Interviewer: A glycine lies amid alanines on one helix of our target, Stage V sporulation protein S from the Terrabacteria group, and a nanobody faces it.

The target sequence is: METLRVSGKSRPNAVAGAIAALLRTQGEVEVQAIGPAAVNQAVKAIAIARGYIVPDQLDLQTQPAFVKLDLEEEERTAVRFTIASYKTQ

The starting nanobody is: QVQLQESGGGLVQPGGSLRLSCAASGFTFSKYLLYWVRQAPEKGLEWVSTIDQSGEFAYYKDSVKGRFTVSRDNAKNTLYLQMNSLKPEDAAQYYCATDSKSGRSALGYRGQGTQVTVSS

Predicted starting complex, target first:
Amino acid sequence: METLRVSGKSRPNAVAGAIAALLRTQGEVEVQAIGPAAVNQAVKAIAIARGYIVPDQLDLQTQPAFVKLDLEEEERTAVRFTIASYKTQ
Amino acid sequence: QVQLQESGGGLVQPGGSLRLSCAASGFTFSKYLLYWVRQAPEKGLEWVSTIDQSGEFAYYKDSVKGRFTVSRDNAKNTLYLQMNSLKPEDAAQYYCATDSKSGRSALGYRGQGTQVTVSS
């Protein structure tokens, strides 16, 4: 499963494009966000990605969870979004 | 009619570099997200990279991050993939793709591909 790390400076539509591409090709993706600004961008990107995959007859589901990341020898708590696509009718 | 044509593949040694190009026509290039995907023999399609409409924001598969750089030239309707420090696991047929507004998958708008071979 590929992991996309999102920051507060990430553009939601670009992140959404990467999410959609991964859902179309691999059926799943993980998004990680540290802090409230990054979480905001991640949630927006997931919402936008739903629109991108409608023509493929796909939708997505996600499970947010807390995860500890080891970044530059510092442990940080992030929100992890595990995302999977499914076919719609 | 949407057309995408990949080029720039070839045979390189491990650690070598290649630059792939994707020439596009038949749609308003600057309005769409673009993708690189690849397929090794007897494997499914694998996402490599995504770039936004402006070319300012790009995302990469973890195993190529720091080695590959995607870019686009909207004036020339061309997408690029600079591949450095190539490894045997990067050997694949590489395709460019674009979003579909017609209800077709991103795989429905892709070219014939270009072969990348990495051998020691």

How do they meet?

Designer: Target Gly17 and its neighbors form a low-relief surface, with Arg11 toward one end and Arg24 toward the other. The nanobody, numbered sequentially rather than by an antibody scheme, covers it with both CDR and framework residues. All structures and binding effects here are computed, not measured.

Interviewer: Is predicted binding worse or better with T50L?

Designer: Far worse. Binder Thr50 in CDR2 rests against target Gly17 and Ala18, and leucine leaves no reliable docking arrangement, probably for lack of room. The starting design remains the incumbent, our best so far.

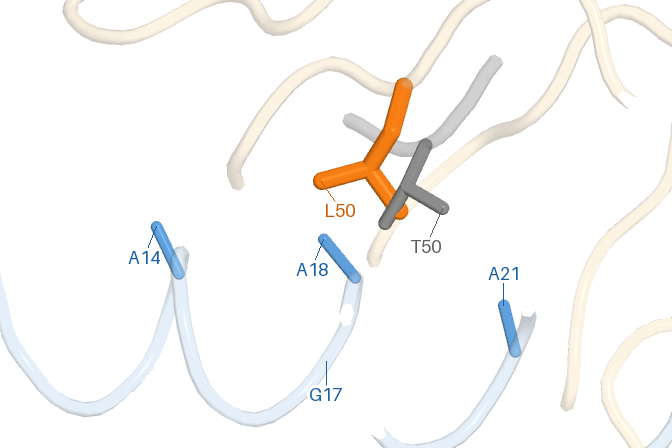
T50L near target Gly17 and Ala18, with the old side chain gray, the new one orange and target residues blue. Only one of the repeated predictions is pictured each time, with dashes for its possible hydrogen bonds; the text follows the consensus of the predictions, so the two can differ.

Interviewer: Can G103W be regarded as beneficial?

Designer: No, it is predicted to be inconsequential. Binder Gly103 in CDR3 only grazes target Pro55 and Asp56. Tryptophan reaches target Arg24 and Asp56, with a backbone hydrogen bond to the latter, but binder Glu46 now approaches the similarly charged target Glu2. These effects may cancel, and glycine stays.

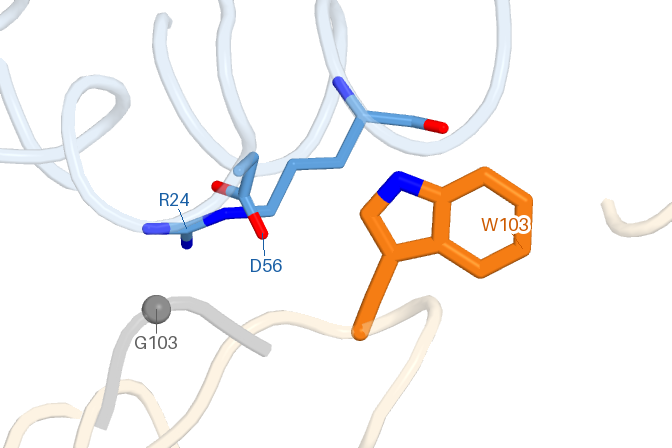
G103W near target Arg24 and Asp56, with the old binder laid onto the new pose.

Interviewer: Your verdict on Y35L?

Designer: Detrimental, by prediction. Binder Tyr35 in CDR1 leans on target Ala21, whereas the leucine design has no dependable placement. The shorter side chain may fail to bridge the gap.

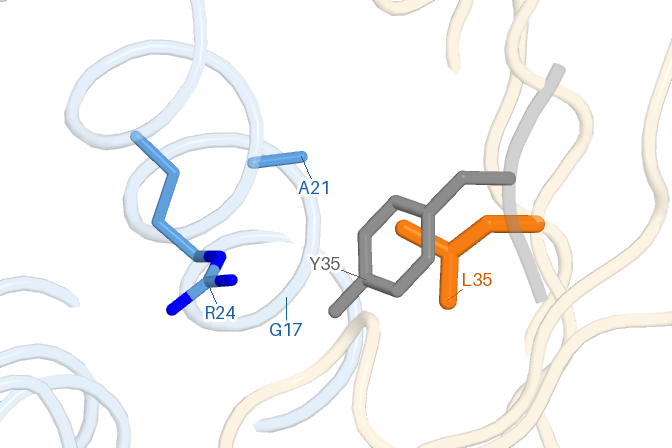
Y35L beside target Gly17, Ala21 and Arg24.

Interviewer: Is the Y59V design likely to gain or lose affinity?

Designer: It is expected to gain a great deal, and becomes the incumbent. Binder Tyr59 in CDR2 touches target Leu4, Ala14, Val15 and Ala18, and valine keeps all but Leu4. Meanwhile binder Glu56 gains a salt bridge to target Arg11, and binder Phe57 reaches target Ser10. A smaller nonpolar group may let the loop settle better.

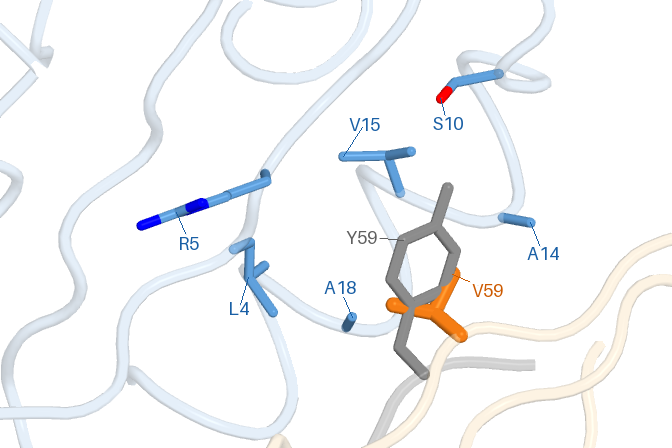
Y59V among target Leu4, Ala14, Val15 and Ala18.

Interviewer: Would the nanobody bind better or worse after T50Y?

Designer: Far worse, in the model. Threonine's fit against target Gly17 and Ala18 gives way to an uncertain complex. As with leucine, bulk seems to obstruct close approach to the helix.

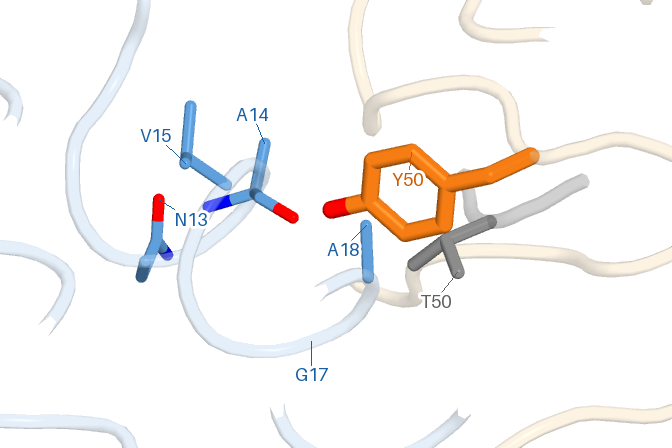
T50Y facing target Ala14, Gly17 and Ala18.

Interviewer: Is binding worse or better with F57D?

Designer: Predicted to be worse. Binder Phe57 in CDR2 covers target Ser10, Arg11 and Ala14. Aspartate keeps only Arg11, forming a salt bridge, while binder Asp52 and Glu56 lose theirs to that arginine. Binder Asp62 also loses its backbone hydrogen bond to target Glu2. The added acid appears to compete with its neighbors.

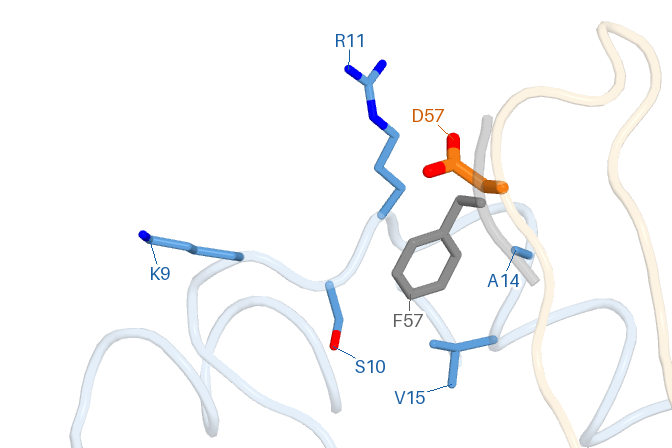
F57D beside target Ser10, Arg11 and Ala14.

Interviewer: Does L33H benefit engagement of the target?

Designer: No, modelled binding is about the same. Binder Leu33 in CDR1 meets target Tyr52. Histidine keeps that contact, adds target Asn13 and Gly17, and hydrogen-bonds to the Asn13 backbone. Other contacts shift, and losses such as binder Asp52's salt bridge to target Arg11 may offset the gains. Leucine stays.

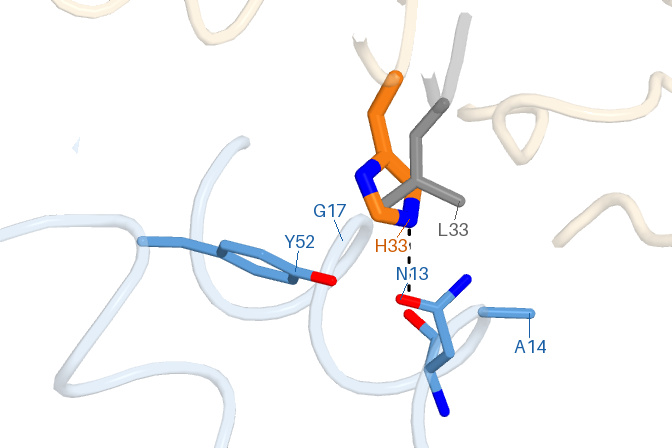
L33H among target Asn13, Gly17 and Tyr52.

Interviewer: What is the verdict on Y35R?

Designer: Strongly detrimental, as computed. In the incumbent, binder Tyr35 lies over target Gly17 and Ala21; with arginine, no convincing complex emerges. A positive charge probably suits neither that nonpolar patch nor nearby target Arg24.

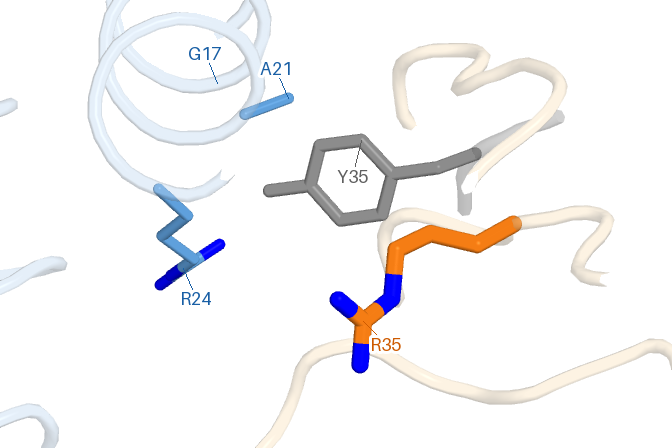
Y35R near target Gly17, Ala21 and Arg24.

Interviewer: Should L33N gain or lose affinity?

Designer: It is predicted to lose heavily. Asparagine hydrogen-bonds to the backbone of target Asn13, as histidine does, but gives up target Tyr52, and binder Phe57 and Val59 lose some packing. The comparison suggests that touching the tyrosine matters more than making that bond.

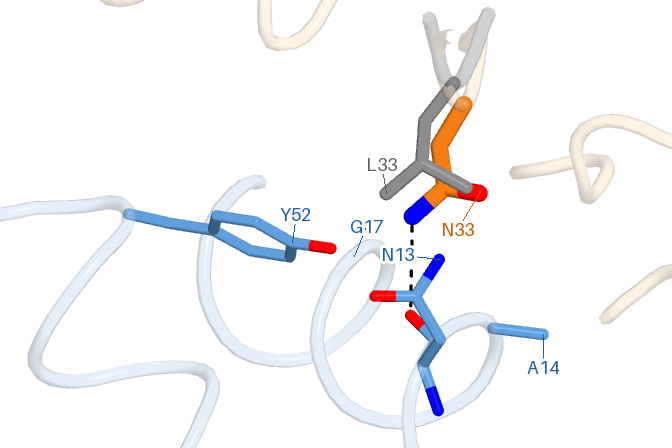
L33N with target Asn13 and Tyr52.

Interviewer: Would it bind better or worse after L33F+G108S?

Designer: Far worse, the prediction says. Binder Leu33 normally meets target Tyr52, while Gly108 in CDR3 has no stable partner. This design cannot be placed with confidence. Phenylalanine might crowd the helix, but either replacement could be responsible.

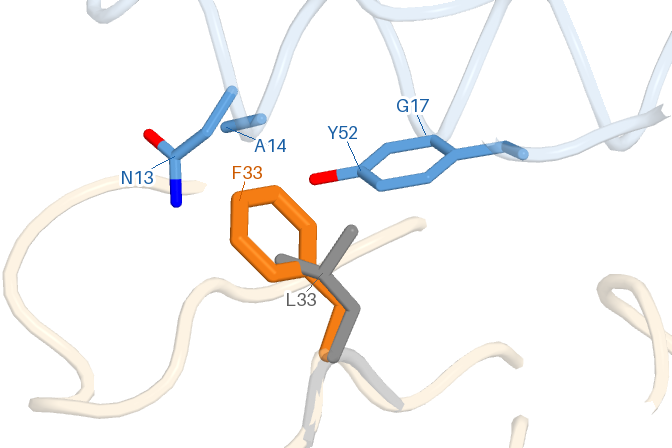
L33F near target Asn13, Gly17 and Tyr52, with the variant laid onto the earlier design's pose.

Interviewer: Is binding worse or better with D52T?

Designer: Computed to be far worse. Binder Asp52 in CDR2 pairs with target Arg11. Neutral, branched threonine cannot make that salt bridge, which may explain why no trustworthy binding mode remains.

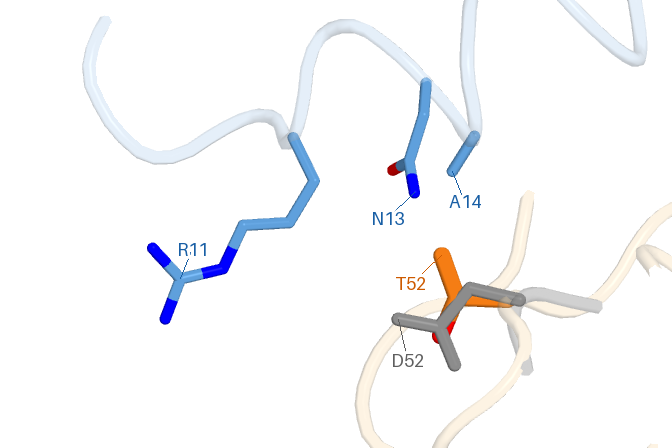
D52T beside target Arg11, Asn13 and Ala14.

Interviewer: Can F57V+V59K be considered beneficial?

Designer: No, it is predicted to be highly detrimental. Together these binder positions cover target Ser10, Arg11, Ala14, Val15 and Ala18, and the new design finds no reliable seat. Losing the ring or putting a charge on nonpolar surface could each contribute; their effects are not separated.

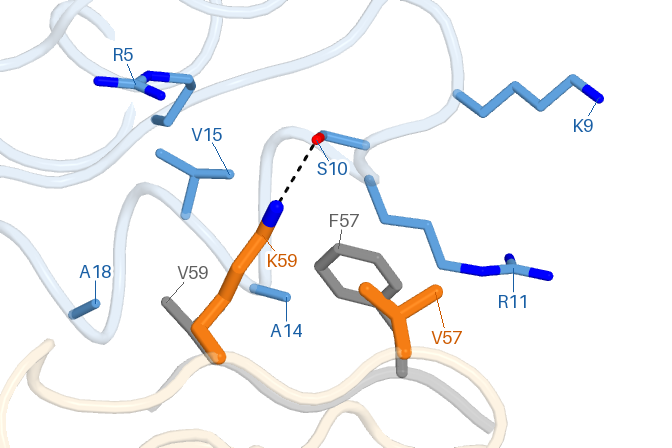
F57V+V59K near target Ser10, Arg11, Ala14, Val15 and Ala18.

Interviewer: Verdict on S100G?

Designer: Beneficial in the model, and it joins the incumbent. Neither serine nor glycine at this CDR3 position holds a lasting contact with the target, so contacts do not explain the gain. Glycine may permit a more favorable loop shape.

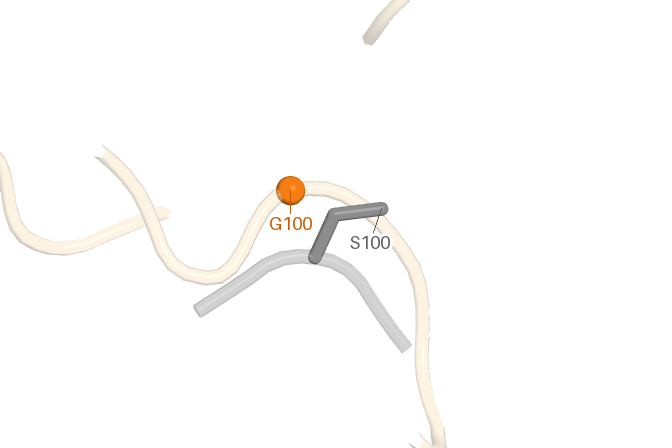
S100G, with no target residue close enough to be drawn.

Interviewer: Is S105G+A106I likely to gain or lose affinity?

Designer: A gain is predicted, and both CDR3 replacements carry forward. Binder position 105 gives up its hydrogen bond to target Asp56. However, where binder Ala106 only skims the surface, Ile106 nestles against target Ala20 and Arg24 and makes a backbone hydrogen bond to Asp56. That packing plausibly helps, though the credit belongs to the pair.

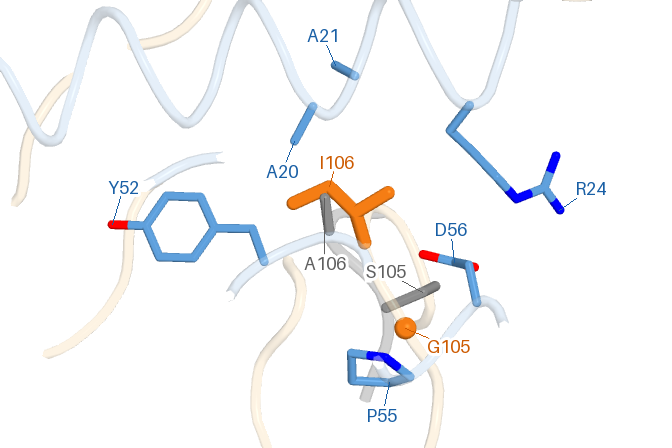
S105G+A106I near target Ala20, Arg24, Pro55 and Asp56.

Interviewer: Would the nanobody bind better or worse after R104T?

Designer: Neither; expected binding is similar. Binder Arg104 in CDR3 merely brushes target Asp56, and threonine has no consistent partner, so little seems to be at stake. The incumbent keeps arginine.

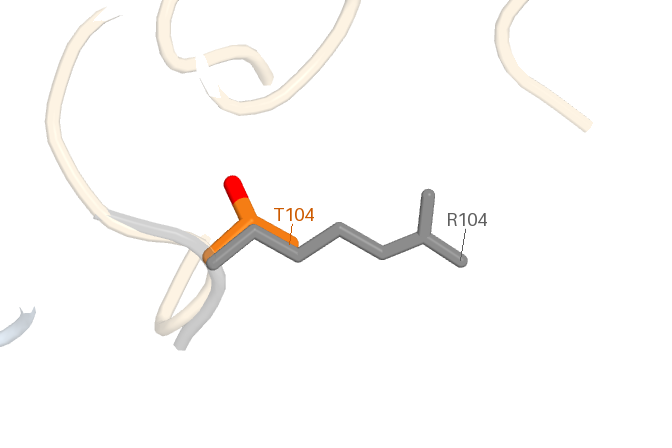
R104T, with no target residue near enough to appear.

Interviewer: Is binding worse or better with R104L+G105R?

Designer: Worse, by prediction. Both binder positions begin with only glancing contacts, and Leu104 stays marginal. Arg105 meets target Pro55 and forms a salt bridge with Asp56, but sits near the positive target Arg24, while binder Ile106 loses its backbone hydrogen bond. Those costs may outweigh the bridge, though neither replacement is isolated.

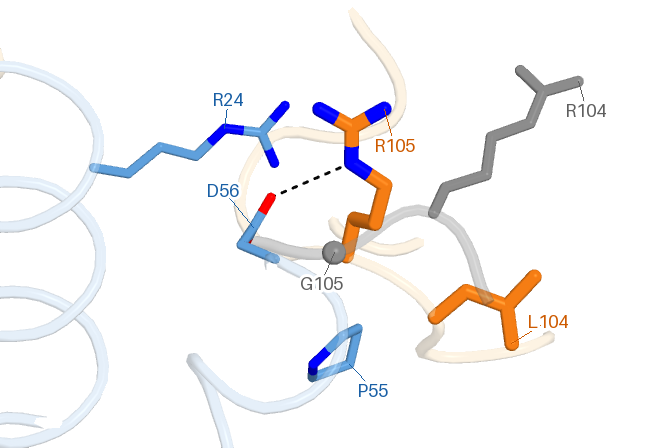
R104L+G105R beside target Arg24, Pro55 and Asp56.

Interviewer: Is S54K+G105I beneficial for engagement?

Designer: No, it is modelled as detrimental. Binder Ser54 in CDR2 hydrogen-bonds to target Arg11, a contact that lysine loses. Binder Ile105, like glycine, hardly reaches target Pro55 and Asp56, although binder Leu107 gains contact with target Arg24. The lost bond is a plausible cause, but a stiffer CDR3 could also matter.

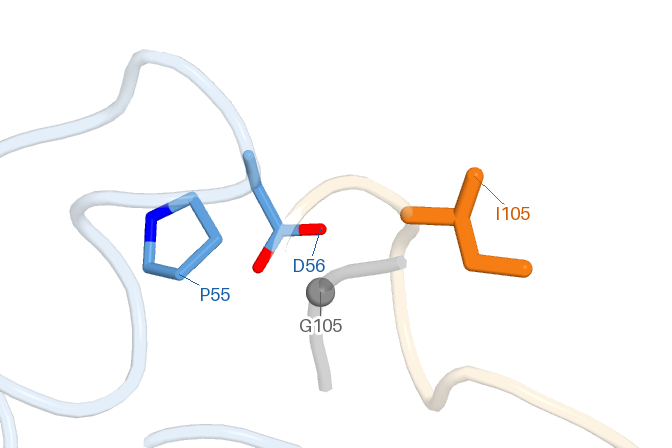
G105I near target Pro55 and Asp56.

Interviewer: Your verdict on V59M?

Designer: Neutral, as computed, so valine stays. Methionine keeps target Val15 and trades Ala14 and Ala18 for Leu4, while binder Trp47 gains contact with target Glu2. Either nonpolar side chain appears to suit this patch.

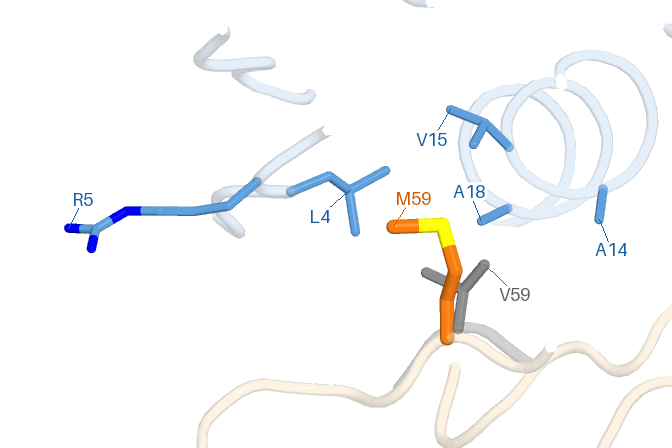
V59M among target Leu4, Ala14, Val15 and Ala18.

Interviewer: Which design ranks best overall?

Designer: The one carrying Y59V+S100G+S105G+A106I. It is predicted to bind far better than the start, with a confidently modelled interface.

Its sequence is: QVQLQESGGGLVQPGGSLRLSCAASGFTFSKYLLYWVRQAPEKGLEWVSTIDQSGEFAVYKDSVKGRFTVSRDNAKNTLYLQMNSLKPEDAAQYYCATDGKSGRGILGYRGQGTQVTVSS

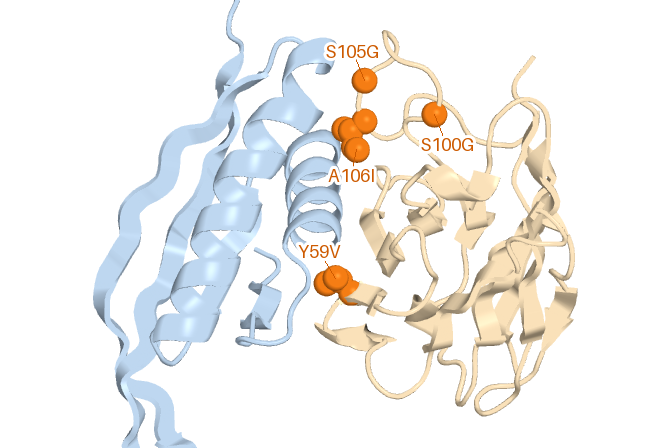
The whole final complex, with the target pale blue, the binder pale orange and the side chains changed by Y59V+S100G+S105G+A106I as orange spheres.

Interviewer: What does this target want from a binder?

Designer: The predictions favor a close, largely nonpolar fit along the helix around target Gly17. On the binder, that means small Thr50, aromatic Tyr35, and valine or methionine at 59, with framework Trp47 packing alongside. Leucine or histidine at binder position 33 maintains contact with target Tyr52.

Around target Arg11, they favor the binder's Asp52 for charge, Ser54 for a hydrogen bond and Phe57 for packing. In CDR3, they favor Gly100, and Gly105 paired with Ile106, which reaches target Ala20, Arg24 and Asp56.

On the binder they disfavor bulk at 50, leucine or arginine at 35, asparagine at 33, threonine at 52 and another acid at 57. A new salt bridge or hydrogen bond is no assurance of better predicted binding when existing contacts are lost with it.